The target is acyl carrier protein from Paenibacillus.

Target sequence: MVLNRAAITNTITEMIKQGVIHQTAFGEDEDLRELGFHSIAIITLMVNIESRYEIEYDDDELLLSNFSTVTGIVDGIIRKLEQRGRM

Starting minibinder sequence: SPEERGREAAEELLDIVRQLLEQGFSLRVANRFLVGEVKYHARKGIIRFKFPVEEVVRRLDEVFREAEERGLSPDETVERARRVLEEAMQ

Folding the sequences together gives this model.
């Protein structure tokens, strides 16, 4: 499986923009909670990520505190996809 | 107090569960969210239980199973989950 970090980053960024009204730009390392990305929006993103990439977060990964930056979210997706690809 | 902080944390999680259900998220999503956060809060000592967290999780899973089987409303589901947490907390 060929993983495209840039494509995943773009997809996640667009998903977040759909959940944050009037936000047009933010850095990949910015704290999304400080930008108004609330708990319901984070959970919505978690669910959409699981569906889009056909992955399932573990109990210790499915936490509000783990979804604070685009970079961290993308790193987690890639890790889960690499784990799935080894099976 | 530690006990008051734990109760406040539990209520915050339950409020998020109610919002999820009212917005149309499945019982599975709400169940997974609550269980994950309860385990995290127990591990961090934020919520203290008088028996193992695995038993709290089992009881929460039962609440969501019954909610699906009986067609419980979001309010009824949250109230049952609240009782599980309150009975389990120190």

All structures and binding effects described here are predicted by computation, not measured in a laboratory.

Step 1 changes the binder's F to M at position 25, R to N at 32 and G to F at 36. Loop residue F25 rests on target T44. On helix 2, R32 forms a salt bridge with target E50, hydrogen-bonds to the Y57 backbone and touches L62, while G36 grazes target D59 and L63. The variant ranks far worse, with no reliable binding pose. Lost charge or crowding at position 36 could be responsible.

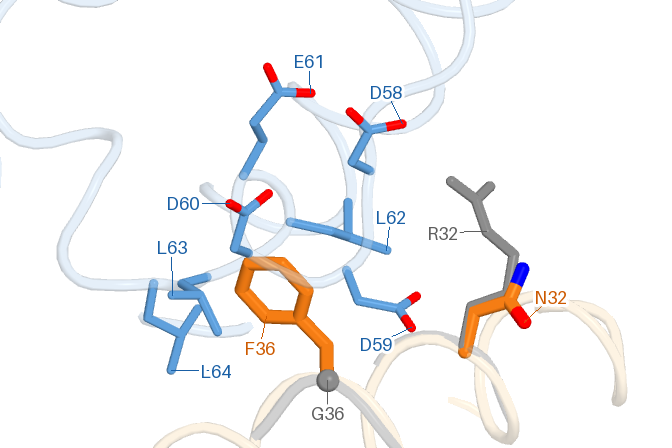
G to F at 36 and R to N at 32 are overlaid on the earlier pose near target D59, L62 and L63, with old side chains gray, new ones orange and target residues blue. The close-ups each come from a single predicted structure, whose polar contacts are dashed; the description keeps to bonds found in a majority of the models.

Step 2 substitutes Q to D at position 19, on helix 1, and F to V at 25. The original residues lie against target I40 and T44, respectively. Predicted binding is sharply reduced, and the binder's placement becomes uncertain. Both replacements are shorter and may leave this largely nonpolar patch uncovered.

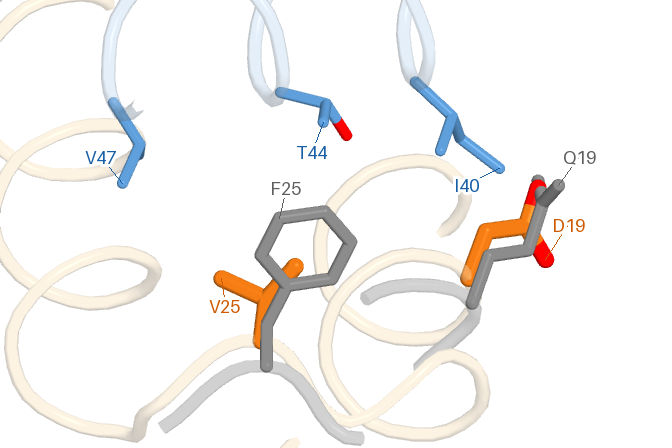
F to V at 25 and Q to D at 19 appear with target I40, T44 and V47.

Step 3 alters helix 2: V to E at position 29, E to V at 37 and R to H at 43. V29 meets target V47, E37 touches target L63 and hydrogen-bonds to the L64 backbone, and R43 skims target L63. This design badly underperforms in silico and has no dependable pose. A charge beside target V47 is probably costly, and valine's side chain cannot accept a hydrogen bond.

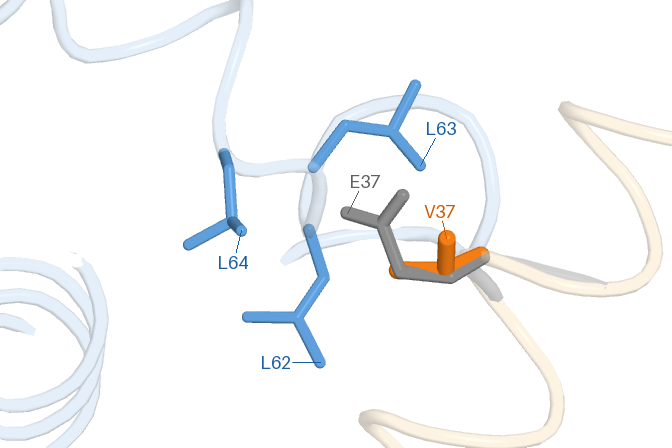
E to V at 37 is overlaid on the earlier pose beside target L62, L63 and L64.

Step 4 tries F to S at position 25 and E to D at 37, where the binder contacts target T44, L63 and the L64 backbone. The modelled interaction gets much weaker, leaving the pose unresolved. Serine gives up the ring's nonpolar surface, and aspartate, though still acidic, may fall short of the backbone.

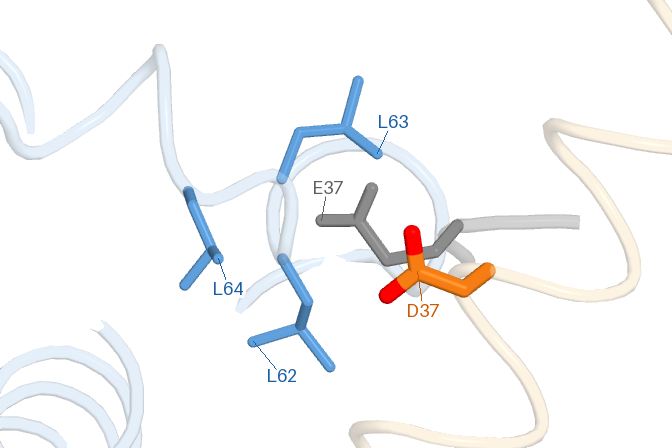
E to D at 37 is shown with target L62, L63 and L64.

Step 5 makes V to T at position 29, which sits against target V47, and D to S at 61, on helix 3 without steady target contact. The variant ranks better and becomes the working design. T29, similar to valine in shape, only brushes target I43 and V47. These contacts do not explain the gain, and either substitution could be behind it.

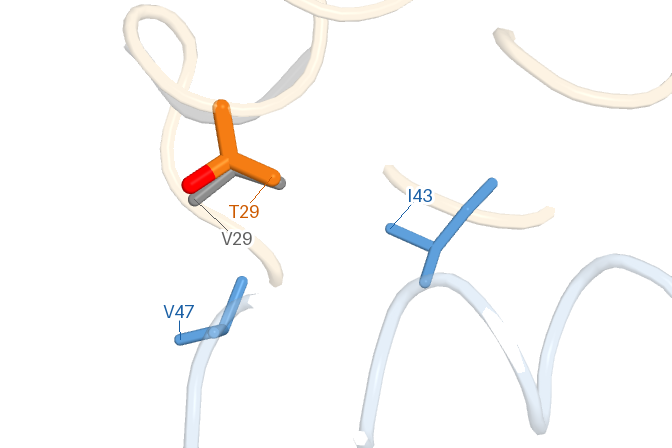
V to T at 29 is shown with target I43 and V47.

Step 6 brings R to Y at position 28 and K to I at 39. These helix 2 residues form salt bridges with target E56 and D59, respectively. Predicted binding is greatly reduced. Y28 hydrogen-bonds to target E56, while I39 hardly reaches D59. Losing both positive charges opposite an acidic loop is the likely cost.

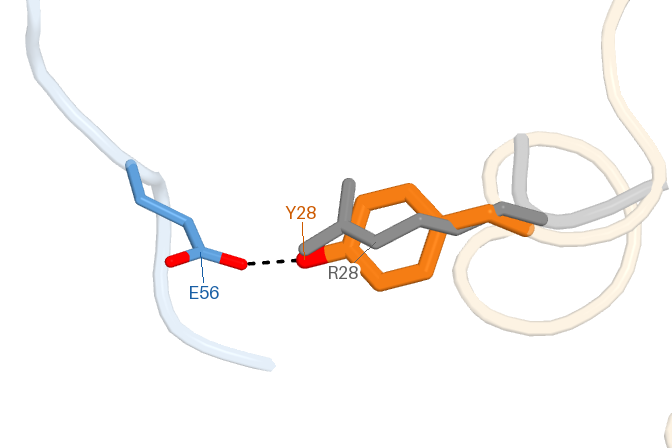
R to Y at 28 appears beside target E56.

Step 7 pairs R to N at position 32 with Y to V at 40, also on helix 2. R32 engages target E50, Y57 and L62, and Y40 leans on target L63. The pair ranks far worse. V40 still meets target L63, but N32 now rests against target D59, suggesting that asparagine is too short to take over arginine's contacts.

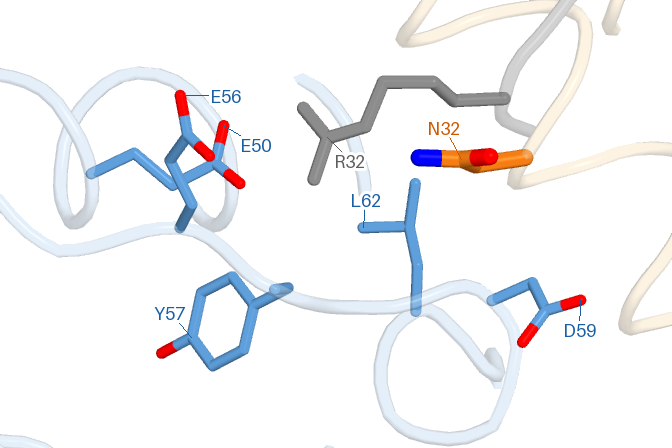
R to N at 32 is shown among target E50, Y57, D59 and L62.

Step 8 changes only R to Q at position 32, the partner of target E50, Y57 and L62. The modelled interaction gets much weaker. Glutamine keeps the Y57 hydrogen bond and L62 contact, but the E50 salt bridge disappears, as does the one between binder R28 and target E56. Arginine's charge therefore seems central, and may also help hold the neighboring pair together.

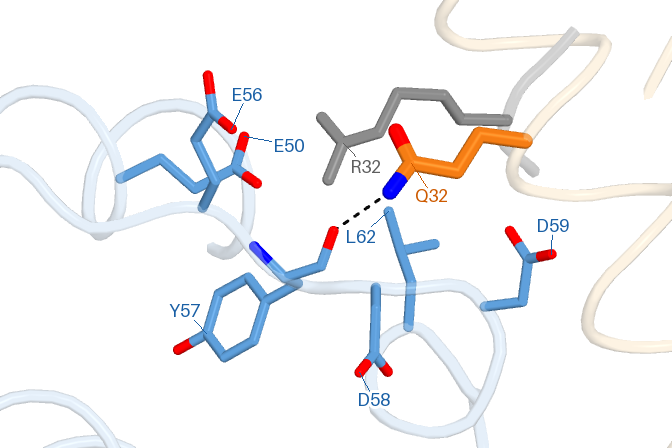
R to Q at 32 is shown among target E50, E56, Y57 and L62.

Step 9 introduces F to I at position 25 and E to L at 37. F25 touches target T44, while E37 lies against target L63 and L64 and bonds to the latter's backbone. The design underperforms in silico by a wide margin and cannot be placed reliably. Aliphatic side chains may be poor stand-ins for the ring, the hydrogen-bond acceptor or both.

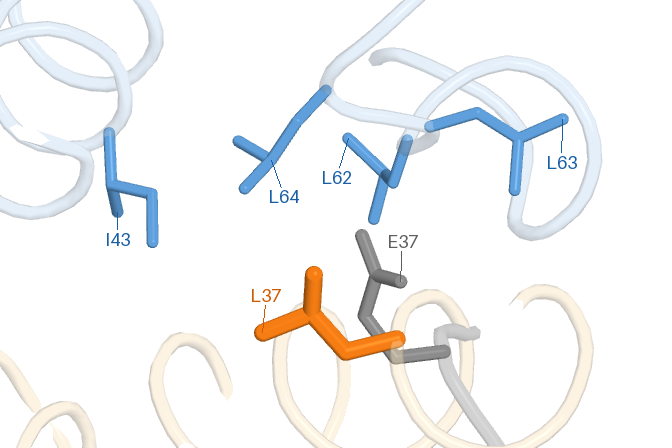
E to L at 37 appears with target I43, L62, L63 and L64.

In step 10, the substitutions are Q to W at position 19, next to target I40, and R to K at 28, salt-bridged to target E56. The result ranks far worse, with no trustworthy pose. Since lysine retains the charge, its different reach or tryptophan's bulk is the likelier problem.

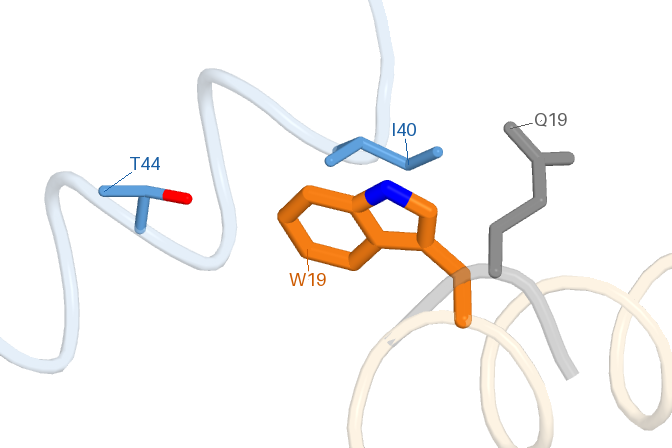
Q to W at 19 is shown with target I40 and T44.

Step 11 combines F to L at position 33, on helix 2, with K to H at 39. F33 nestles against target I43 and L64, and K39 pairs with target D59. Predicted binding is strongly reduced. L33 keeps both nonpolar partners, whereas H39 has no lasting contact, so the missing salt bridge probably contributes.

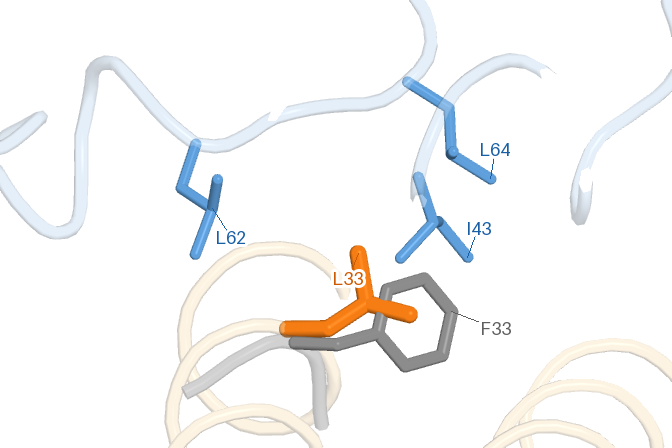
F to L at 33 appears with target I43, L62 and L64.

Step 12 makes Q to S at position 23, F to I at 33 and R to E at 58. Q23, on helix 1, grazes target I40; F33 contacts target I43 and L64; R58, on helix 3, has no steady target partner. The variant outperforms the working design in silico, and all three substitutions carry forward. I33 sits against target I43 and L62, while S23 and E58 make no persistent contact. Isoleucine may fit this hydrophobic patch better, though its effect is not isolated.

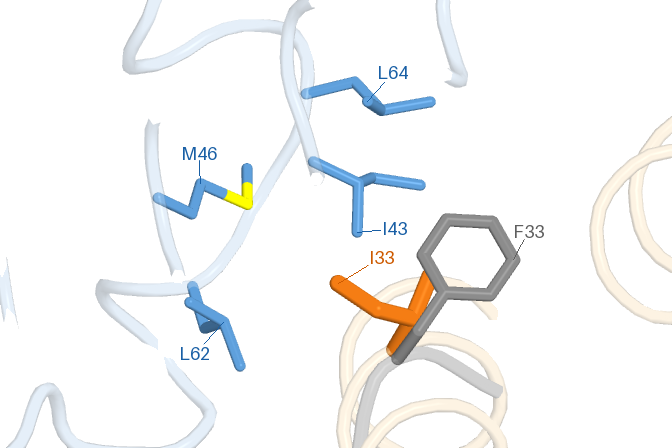
F to I at 33 is shown with target I43, M46, L62 and L64.

Step 13 tests I to W at position 33, currently against target I43 and L62. It ranks worse. W33 retains target I43 but trades L62 for L64, and binder R32 gains a contact with target E56. The large ring plausibly fits less well than compact isoleucine.

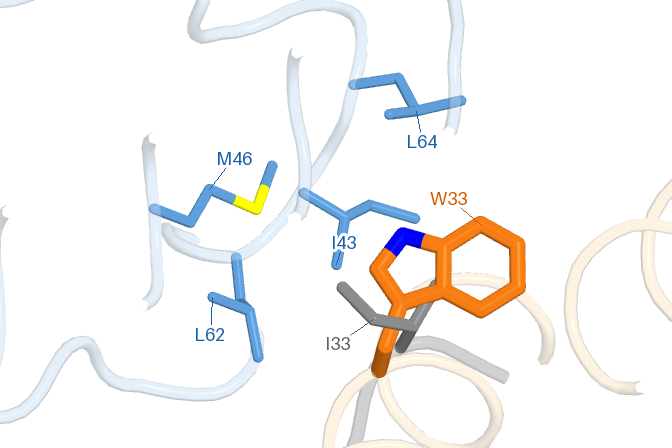
I to W at 33 is shown with target I43, M46, L62 and L64.

Step 14 applies F to W at position 25, T to F at 29 and E to Q at 37. F25 now covers target I43, T44 and V47, T29 lightly meets target I43 and V47, and E37 holds target L63 and L64. The modelled interaction gets far weaker, and no clear pose emerges. Two enlarged side chains may crowd the same target helix, and neutral glutamine may hold the backbone less well.

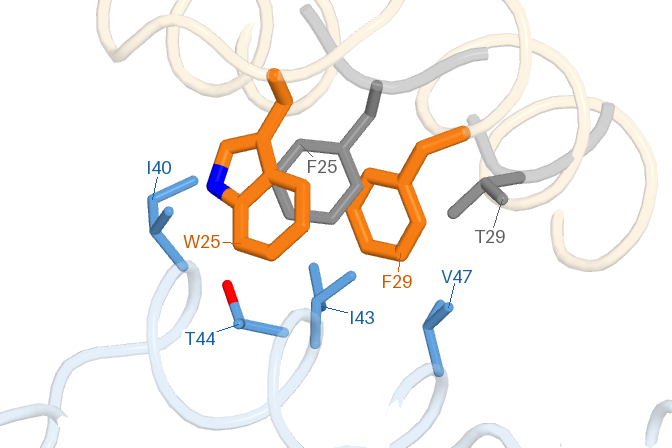
F to W at 25 and T to F at 29 appear with target I40, I43, T44 and V47.

Step 15 is L to Y at position 20, where helix 1 meets target I40 and I43. Predicted binding is greatly reduced. Y20 touches the same residues, so the contacts alone offer no explanation. A bulky ring with a polar tip may be hard to accommodate here.

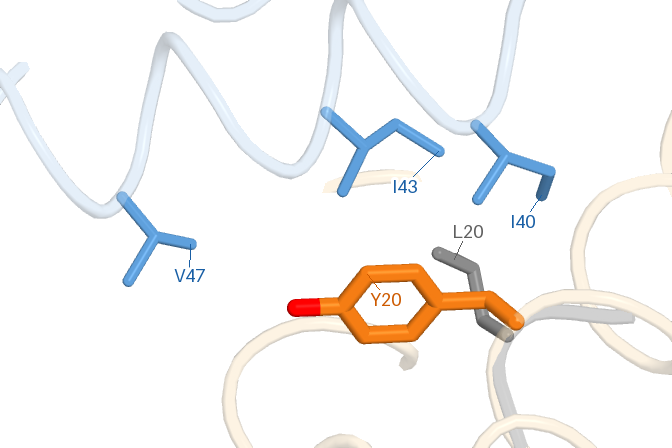
L to Y at 20 is shown with target I40 and I43.

Step 16 takes K to H at position 39 on its own, replacing the residue that lies against target D59 and forms a salt bridge with it. The variant underperforms in silico. H39 again lacks steady contact, probably because histidine is shorter and mostly uncharged.

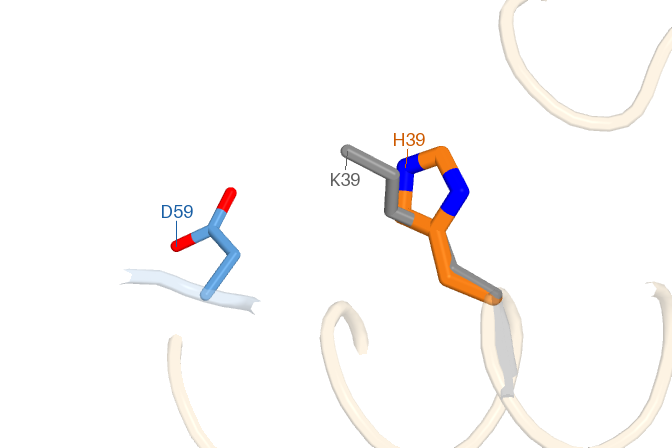
K to H at 39 appears with target D59.

Step 17 joins Q to W at position 19 with R to N at 32. Q19 contacts target I40, and R32 contacts target E50, Y57 and L62. The combination ranks far worse, and its pose is uncertain. Judging from step 8, losing arginine could be enough, so tryptophan's share remains unknown.

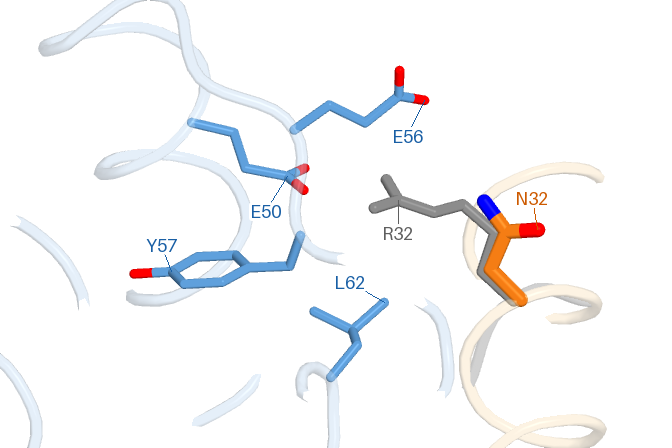
R to N at 32 is overlaid on the earlier pose near target E50, E56, Y57 and L62.

Step 18 is L to A at position 20, which rests on target I40 and I43. Predicted binding is improved, and the substitution is kept. A20 only skims those residues, but binder I16, on helix 1, gains contact with target L64, and binder I33 with target M46. A small side chain may let the surfaces settle closer, which would also fit the tyrosine result.

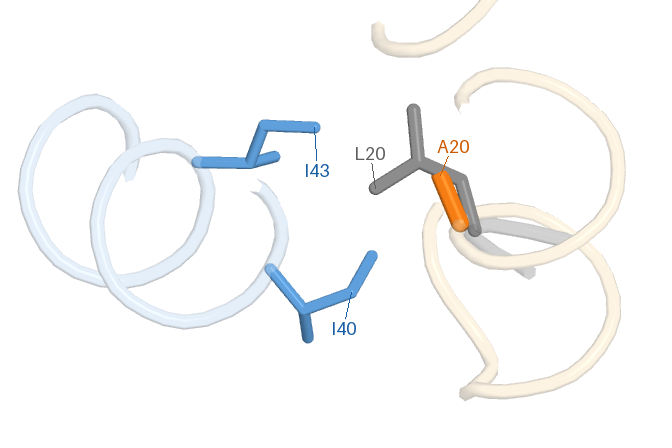
L to A at 20 is shown with target I40 and I43.

The step 18 design is the best overall, ranking far better than the start, with a confidently predicted interface. It carries L to A at position 20, Q to S at 23, V to T at 29, F to I at 33, R to E at 58 and D to S at 61.

Final sequence: SPEERGREAAEELLDIVRQALESGFSLRTANRILVGEVKYHARKGIIRFKFPVEEVVERLSEVFREAEERGLSPDETVERARRVLEEAMQ

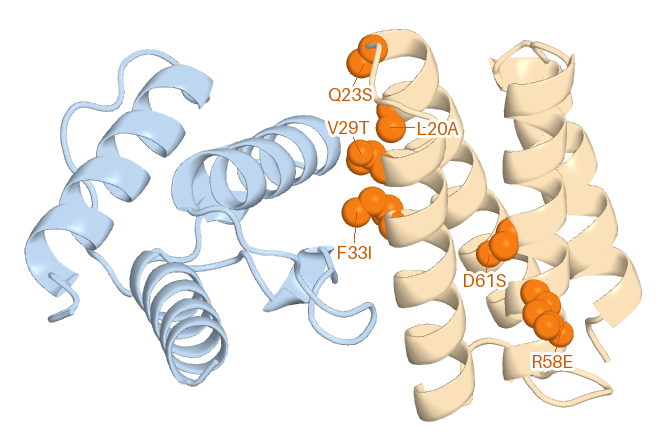
The final complex shows the target in pale blue, the binder in pale orange and the side chains changed from the start as orange spheres.

The predictions favor a closely fitting nonpolar center flanked by charged contacts. Binder F25 covers target I43, T44 and V47, and binder I33 meets target I43, M46 and L62. Around them, binder I16 touches target S39 and L64, binder Q19 target I40, and binder Y40 target L63. A small residue is favored at position 20, and isoleucine over tryptophan at 33.

The target's acidic residues appear to call for long, positive side chains: binder R32 for target E50, K39 for D59 and, though never tested alone, R28 for E56. Binder R32 and E37 also hydrogen-bond to the target backbone at Y57 and L64, respectively. The predictions argue against removing those positive charges or adding bulk at position 20. They also disfavor replacing F25 or E37 and placing large rings at 19, 29 or 36, although that evidence comes only from combined substitutions.